# Designing a minibinder for a bacterial oxidase-domain protein

How can a small protein grip a surface where aromatic rings lie among charges of both signs? Covering a ring excludes water, but covering a charge is costly unless it finds a partner. That was the problem posed by our target, a bacterial pyridoxamine 5'-phosphate oxidase N-terminal domain-containing protein.

The target sequence: MNSKEKIVEVMKKHNLMSIATVDENQMPKVRSVDYAMGEDESTLYFITHKFTDKVGEIKANPNVYISIDEDGKSMEELSKMMYLKASGKAYIAETEEEMGKIFGAIMTKFPHLKDLPGEPTDFLGIKVELDTVKLTDNNVSFGHTEEVSYR

The starting binder, 73 residues long: MARELSEEELEELIRKAKKNGAFEYLRKKGKMKPGVADNEEKAKEFFRRLAKEDPKLYLSLVFQLLGGDDSRI

The two are predicted to dock like this:
Amino acid sequence: MNSKEKIVEVMKKHNLMSIATVDENQMPKVRSVDYAMGEDESTLYFITHKFTDKVGEIKANPNVYISIDEDGKSMEELSKMMYLKASGKAYIAETEEEMGKIFGAIMTKFPHLKDLPGEPTDFLGIKVELDTVKLTDNNVSFGHTEEVSYR
Amino acid sequence: MARELSEEELEELIRKAKKNGAFEYLRKKGKMKPGVADNEEKAKEFFRRLAKEDPKLYLSLVFQLLGGDDSRI
Repeated sequence: MNSKEKIVEVMKKHNLMSIATVDENQMPKVRSVDYAMGEDESTLYFITHKFTDKVGEIKANPNVYISIDEDGKSMEELSKMMYLKASGKAYIAETEEEMGKIFGAIMTKFPHLKDLPGEPTDFLGIKVELDTVKLTDNNVSFGHTEEVSYR
Repeated sequence: MARELSEEELEELIRKAKKNGAFEYLRKKGKMKPGVADNEEKAKEFFRRLAKEDPKLYLSLVFQLLGGDDSRI
């Protein structure tokens, strides 16, 4: 597998990512979101409540950093892990077409989210465009890192 | 709502509402008069009244502004 194929495998395997934003005081803030793959391996989608801190932070500064991790409790598990982190930019969907793509991908991956309390207008769709992905593949050697720049 | 917000919590709600665009939304929907967001006492009165008159909207805003960032959504 080449580096891009490994990145796709990691993104397809997981449901949760950590996303870091920059606040008004230039301090990092981080939280986890349920994500889906976007149009290709260089984009990720999530939905969020529109008045949360991450929304205001992304509006003011689109620079984000993400991590898609794996855990384990043995050297056997650790030696087989692939995981990634990436720089990128986050954008709030501006059109019905963009909203439809993002909500469609999220609801396909997480059909239980149809039962979320609240109105559809309480949520925004966010697209993350990845710049540089650093993939760790312990199957090659412990701490082996591969890098892909998409932008 | 289960409990009333403290004065400190209400002040934080106001700060977040300004920061995260909730006041702009409320003004555009005709729920809030111009200038209310720029006066802390008027903003506190606005939220106290909203809690009585539109508790569903009030509770949604409290959740989104004070705790929702951690909700994975």

All structures and binding effects here were computed, not measured, however believable they look. Mutations always refer to the binder, and each design was built on the current lead, initially this starting sequence.

## 1. Phe63 to Glu, Leu65 to Val, Ser71 to Ala

Phe63 and Leu65, in the fourth helix, lay against the target's His49 and Phe51 respectively, while Ser71 grazed His49. What these mutations did to predicted binding was reduce it, so we kept the starting design. Glu63 found no lasting partner, Val65 and Ala71 only brushed the surface, and Lys19 lost its salt bridges to the target's Asp53 and Glu57. Poorer coverage of the rings may have contributed.

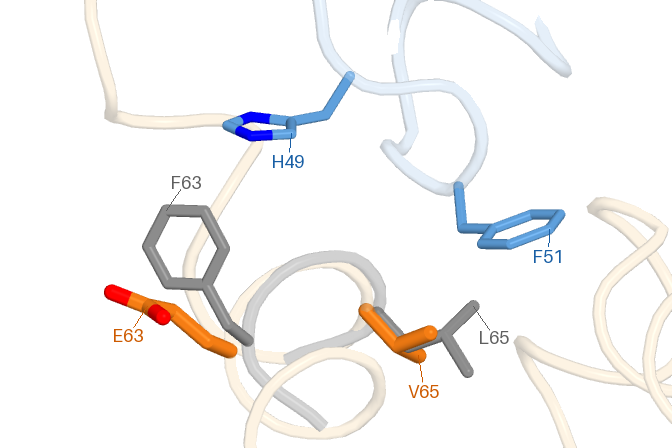
Leu65 to Val and Phe63 to Glu near His49 and Phe51, with old side chains gray, new ones orange and target residues blue. Here and below, any dashes link polar atoms that lie close in one sampled model; the description keeps to bonds found in a majority of the models.

## 2. Lys56 to Glu, Ser71 to Lys

Lys56, also in the fourth helix, formed a salt bridge with the target's Glu119, and Ser71 sat in the C-terminal tail, skimming His49. This variant was expected to lose much of its affinity and was dropped. No reliable bound structure emerged. Placing an acid opposite Glu119 could turn attraction into repulsion, though Lys71 might share the blame.

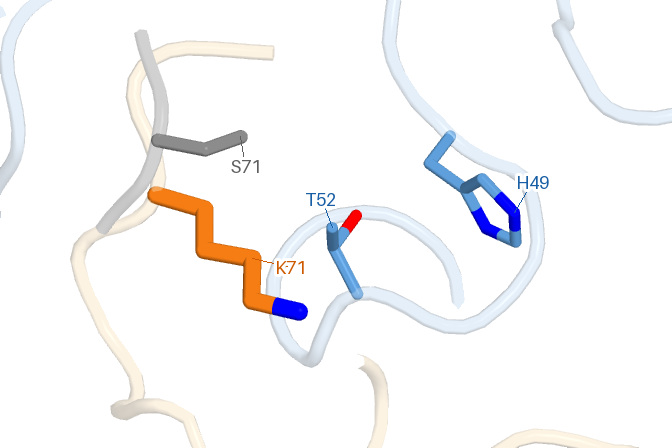
Ser71 to Lys near the target's His49 and Thr52.

## 3. Tyr25 to Trp, Lys31 to Ile, Ile73 to Thr

Tyr25, in the second helix, rested on the target's Lys50 and Phe51, and Lys31 occupied a loop outside the interface. The terminal Ile73 nestled among target residues including Ile47, Leu113, Leu116 and Phe123. The prediction was a gain in affinity, and this became the current lead.

Trp25 retained Phe51, and Ile31 stayed clear of the target. Thr73 surrendered the hydrophobic packing but hydrogen-bonded to the target's His49 through both side chain and backbone. That bonding or the larger ring at position 25 may have helped, but the effects could not be separated.

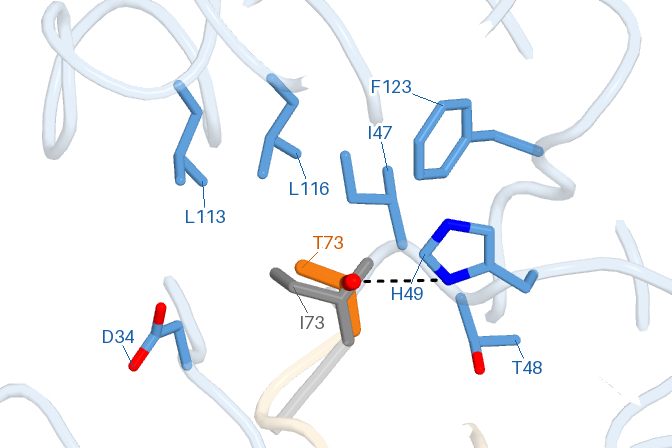
Ile73 to Thr among the target's Ile47, Thr48, His49, Leu113, Leu116 and Phe123.

## 4. Asn20 to Gln, Asp69 to Tyr

Asn20, in the first helix, hydrogen-bonded to the target's Asp53 and Phe51 backbone. Asp69, in the tail, paired with the target's Arg31 and Lys54. By the model, this mutant should bind less avidly than the current lead, which we retained. Gln20 bonded to the target's Thr52 backbone instead, and Tyr69 moved against His49. The binder's Asp70 took over Arg31, but apparently could not fully replace an acid at position 69.

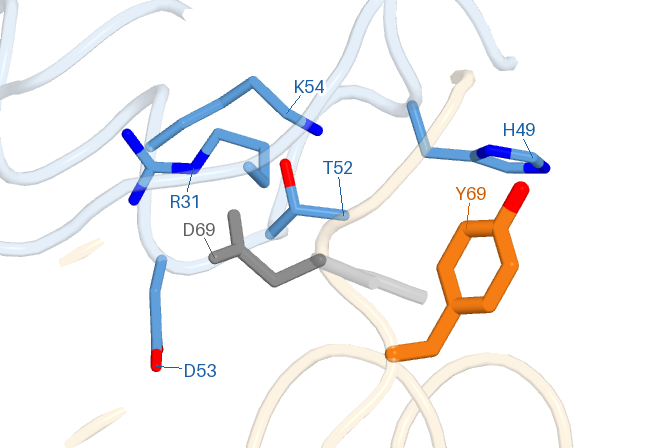
Asp69 to Tyr near the target's Arg31, His49, Asp53 and Lys54.

## 5. Arg15 to His, Lys19 to Arg, Ala22 to Arg

In the first helix, Arg15 brushed the target's Glu24, and Lys19 bridged Glu24 and Asp53. Ala22, in the second, sat against the target's Phe51. The variant showed sharply reduced binding in the calculation and was set aside. It had no dependable docking arrangement. Since position 19 kept its charge, a bulky arginine in alanine's place was the more obvious suspect, though unproven.

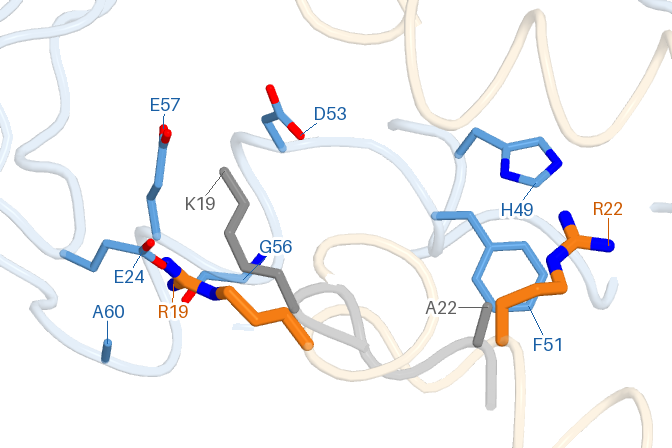
Lys19 to Arg and Ala22 to Arg near the target's Glu24, Phe51, Asp53 and Glu57.

## 6. Leu65 to Lys, Gly68 to Leu, Arg72 to Trp

Leu65 now only skimmed the target's Phe51, and Gly68 passed lightly over Thr52 and Lys54. Arg72 lay on the target's Leu16 and Asp34, pairing backbones with the latter. The modelled effect was to weaken binding greatly, leaving the current lead in place. The complex could not be placed with confidence. Added bulk may have stopped the tail from settling against the target.

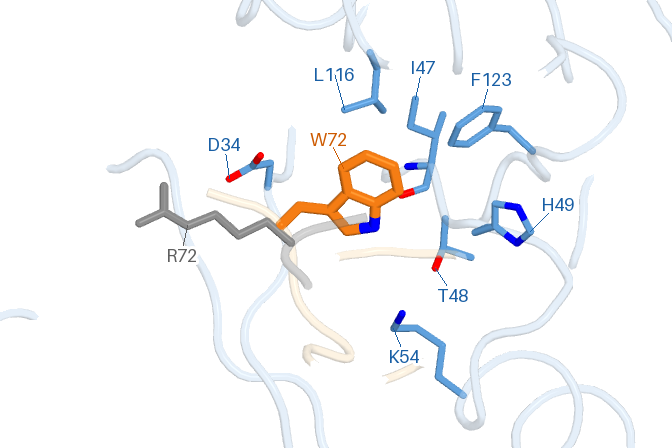
Arg72 to Trp near the target's Asp34, Ile47, His49 and Phe123.

## 7. Arg15 to Ile, Gln64 to Lys, Thr73 to Val

Arg15 was marginal, but Gln64, in the fourth helix, lay against the target's His49 and Phe51 and hydrogen-bonded to the backbone of Lys50 and Phe51. Thr73 bonded to His49. We obtained a prediction that this variant would lose affinity heavily, and discarded it. Its orientation was uncertain. Lysine cannot both donate and accept hydrogen bonds as glutamine does, and valine lacks threonine's hydroxyl, so either could have mattered.

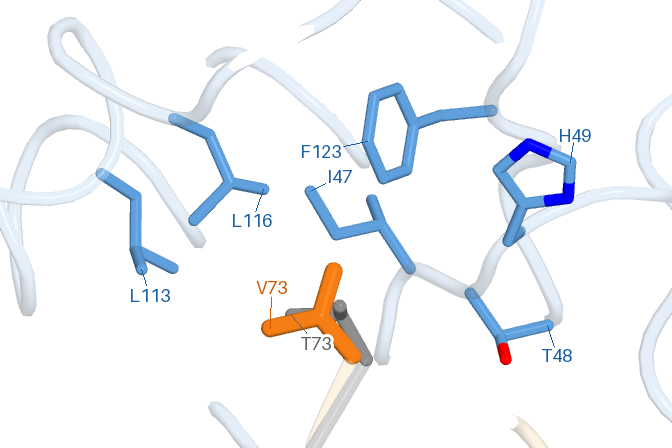
Thr73 to Val beside the target's Ile47, Thr48, His49 and Phe123.

## 8. Phe63 to Val, Gln64 to Asn, Leu65 to Tyr

These consecutive helix residues faced the target's His49 to Phe51 stretch, with Gln64 bonding to its backbone. The forecast was a large affinity loss, and the current lead stood. No convincing complex formed in the model. Asparagine kept the amide but shortened its reach, perhaps too much, although both neighbours had changed as well.

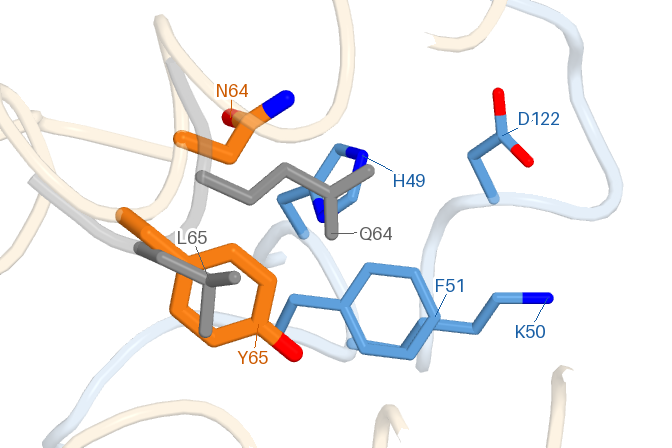
Gln64 to Asn and Leu65 to Tyr near the target's His49, Lys50, Phe51 and Asp122.

## 9. Phe63 to Leu, Gly68 to Ala

Phe63 leaned on the target's His49, and Gly68, just beyond the helix, grazed Thr52 and Lys54. This mutant was predicted to bind less avidly and went no further. Leu63 scarcely reached His49, Ala68 settled against it, and Gln64 lost its bond to the target's Lys50 backbone. Glycine permits turns that alanine resists, so the tail may have been displaced.

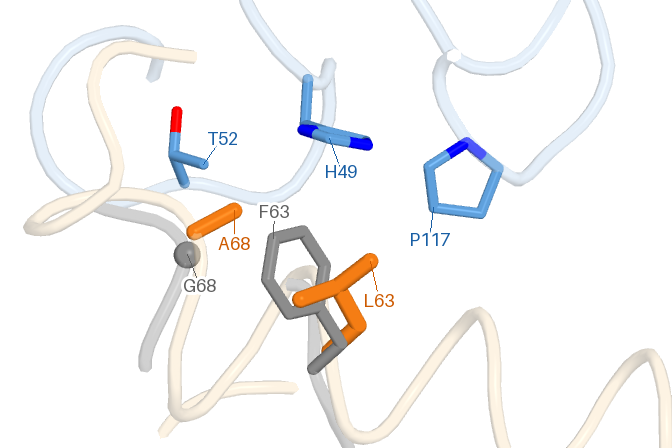
Gly68 to Ala and Phe63 to Leu near the target's His49 and Thr52.

## 10. Gly67 to Tyr, Asp69 to Glu

Gly67 ended the fourth helix without a regular partner. Asp69 held the target's Arg31 and Lys54 and the backbone of Asp53 and Lys54. The variant showed improved predicted binding and became the current lead.

Glu69 preserved those interactions despite nearby acids, while Tyr67 made no lasting contact. Elsewhere, Ser60 gained a hydrogen bond to the target's Asp122, and Leu65 closed onto Phe51. The longer acid may have let the helix seat better, or tyrosine may have steadied it.

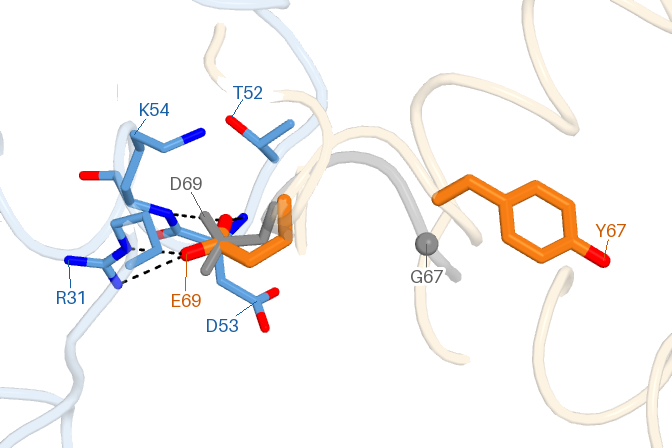
Asp69 to Glu and Gly67 to Tyr near the target's Arg31, Thr52, Asp53 and Lys54.

## 11. Glu11 to Asp, Ala17 to Ser, Glu40 to Phe

Glu11 and Ala17 in the first helix, and Glu40 in the third, had no consistent target contacts. What the mutations did to computed binding was essentially nothing, and we did not adopt them. The replacements also stayed off the interface, which probably explained the indifference.

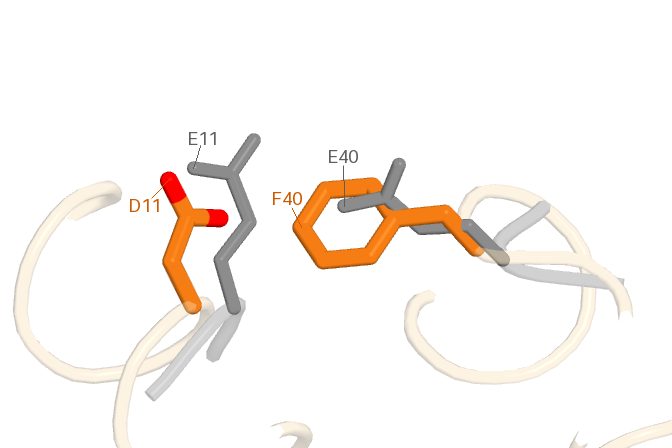
Glu11 to Asp and Glu40 to Phe, with no target residue near enough to draw.

## 12. Asn20 to Asp, Glu69 to Asp, Thr73 to Phe

Asn20 hydrogen-bonded to the target's Asp53, Glu69 paired with its Arg31 and Lys54, and Thr73 bonded to its His49. This variant was expected to lose a great deal of affinity, so the current lead remained. Asp69 kept the salt bridges, and Phe73 reached the target's Ile47, Leu113 and Leu116. But Asp20 faced Asp53 with a like charge, a plausible penalty, and the Ser60 hydrogen bond and Arg72 backbone pairing disappeared.

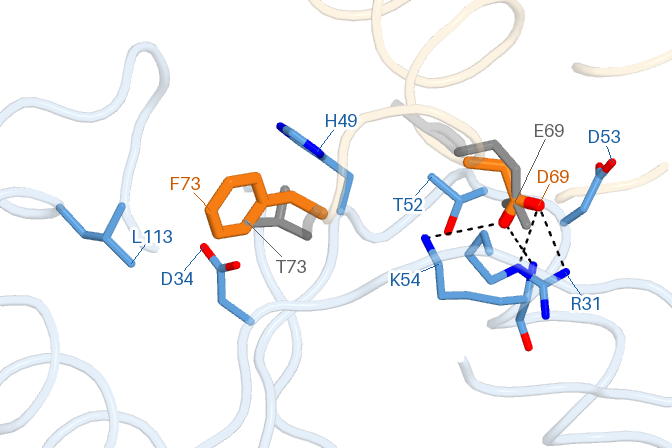
Thr73 to Phe and Glu69 to Asp near the target's Arg31, His49, Lys54 and Leu113.

## 13. Met32 to Leu, Glu40 to Phe

Neither Met32, in a loop, nor Glu40, in the third helix, engaged the target. The predicted affinity was on a par with the current lead, which we kept. Both new side chains remained away from the target, presumably with little to influence.

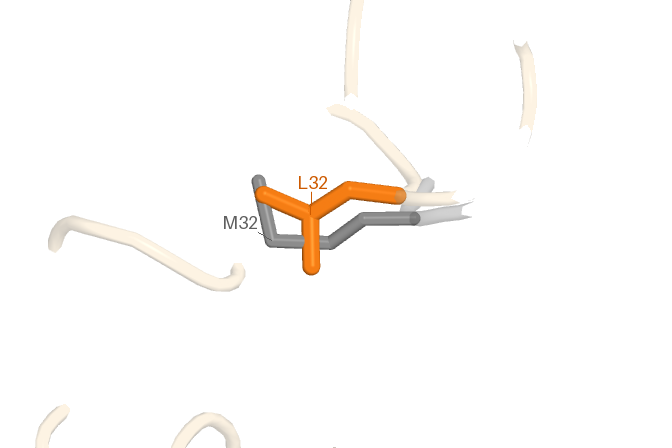
Met32 to Leu, too far from the target for any of its residues to appear.

## 14. Met32 to Leu, Leu59 to Asn, Phe63 to Met

Met32 and the fourth helix's Leu59 lacked stable target partners, while Phe63 rested on the target's His49. According to the model, this mutant should bind more avidly, and it became the current lead. Leu32 and Asn59 gained no contacts, and Met63 only grazed His49, so the interface offered no explanation. Leu32 had looked neutral in design 13, pointing tentatively to the helix mutations.

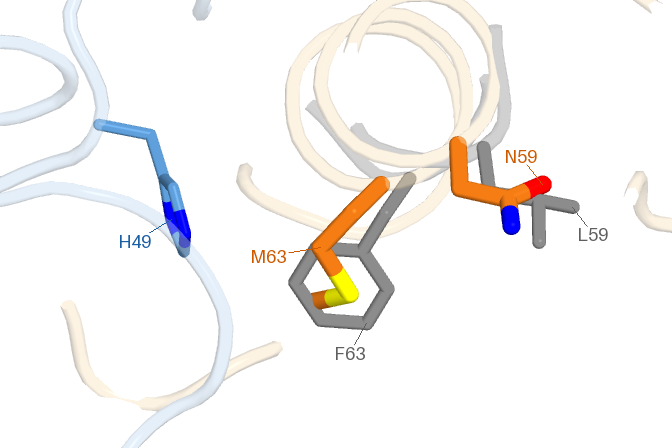
Phe63 to Met and Leu59 to Asn near the target's His49.

## 15. Lys33 to Pro, Glu69 to Asp, Thr73 to Ile

Lys33 lay in a loop off the interface, Glu69 held the target's Arg31 and Lys54, and Thr73 bonded to its His49. The variant showed reduced binding in the prediction and was not carried forward. Asp69 retained its salt bridges, and Ile73 regained hydrophobic packing without the His49 hydrogen bond. This fitted a preference for glutamate and threonine, although Pro33, still without contacts, might have disturbed the fold.

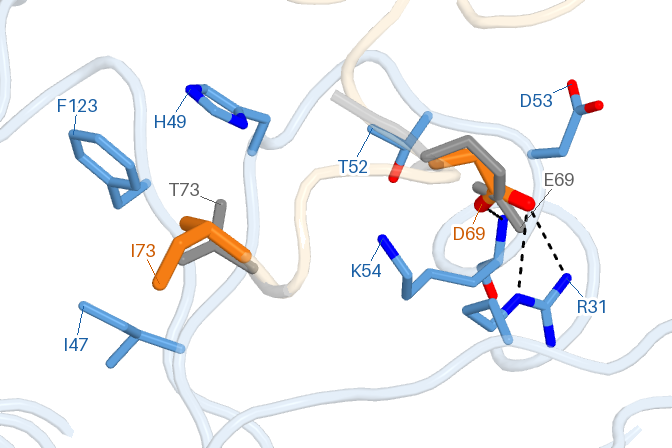
Thr73 to Ile and Glu69 to Asp near the target's Arg31, His49, Lys54 and Phe123.

## 16. Lys16 to Asp, Lys56 to Tyr

Lys16, in the first helix, formed a salt bridge with the target's Asp53, as Lys56 did with Glu119. The computed effect was to reduce binding severely, so the current lead stayed. No trustworthy bound structure was found. Both positive charges had gone, and Asp16 would probably have repelled Asp53.

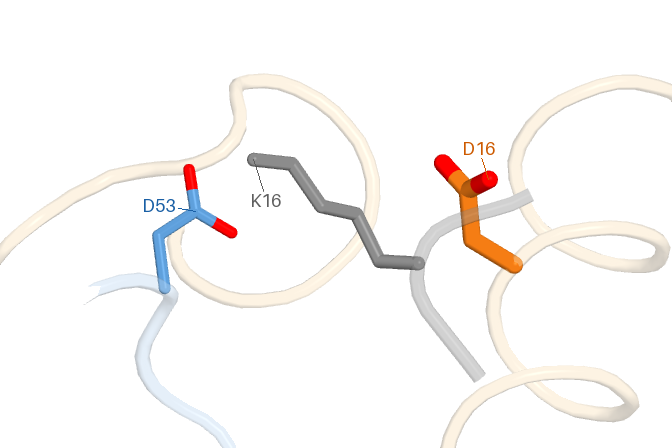
Lys16 to Asp opposite the target's Asp53.

## What this target wants from a binder

Design 14 was best overall, with a confidently modelled interface and far stronger predicted binding than the start. It combined the mutations of designs 3, 10 and 14.

Its sequence: MARELSEEELEELIRKAKKNGAFEWLRKKGILKPGVADNEEKAKEFFRRLAKEDPKLYNSLVMQLLYGEDSRT

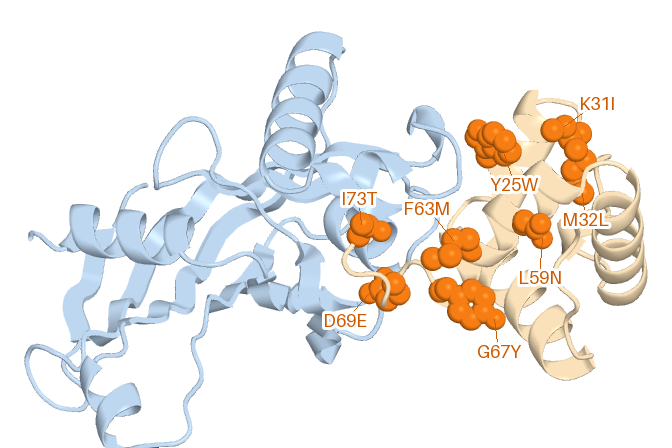
The final complex, with the target pale blue, the binder pale orange and side chains changed from the start as orange spheres.

Because mutations came in groups, individual preferences remained inferences. The predictions favored surrounding the target's Phe51 with a small Ala22, an aromatic Trp25 and the hydrophobic Leu61 and Leu65. They favored neutral hydrogen-bonding side chains alongside: Gln64 for the target's Lys50 and Phe51 backbone, Asn20 for its Asp53, and Ser60 for its Asp122.

They also favored matched charges, with lysines at 16, 19 and 56 facing the target's Asp53, Glu24 and Glu119, and an acid at 69, preferably glutamate, facing its Arg31 and Lys54. The preferred tail kept Gly68, paired the Arg72 backbone with the target's Asp34, and ended in a threonine bonded to His49.

The models argued against acids facing the target's Asp53 or Glu119 from positions 16, 20 or 56, against replacing Gln64, and against bulk at 22 or 68. Extra hydrophobic packing at 73 brought no evident predicted benefit.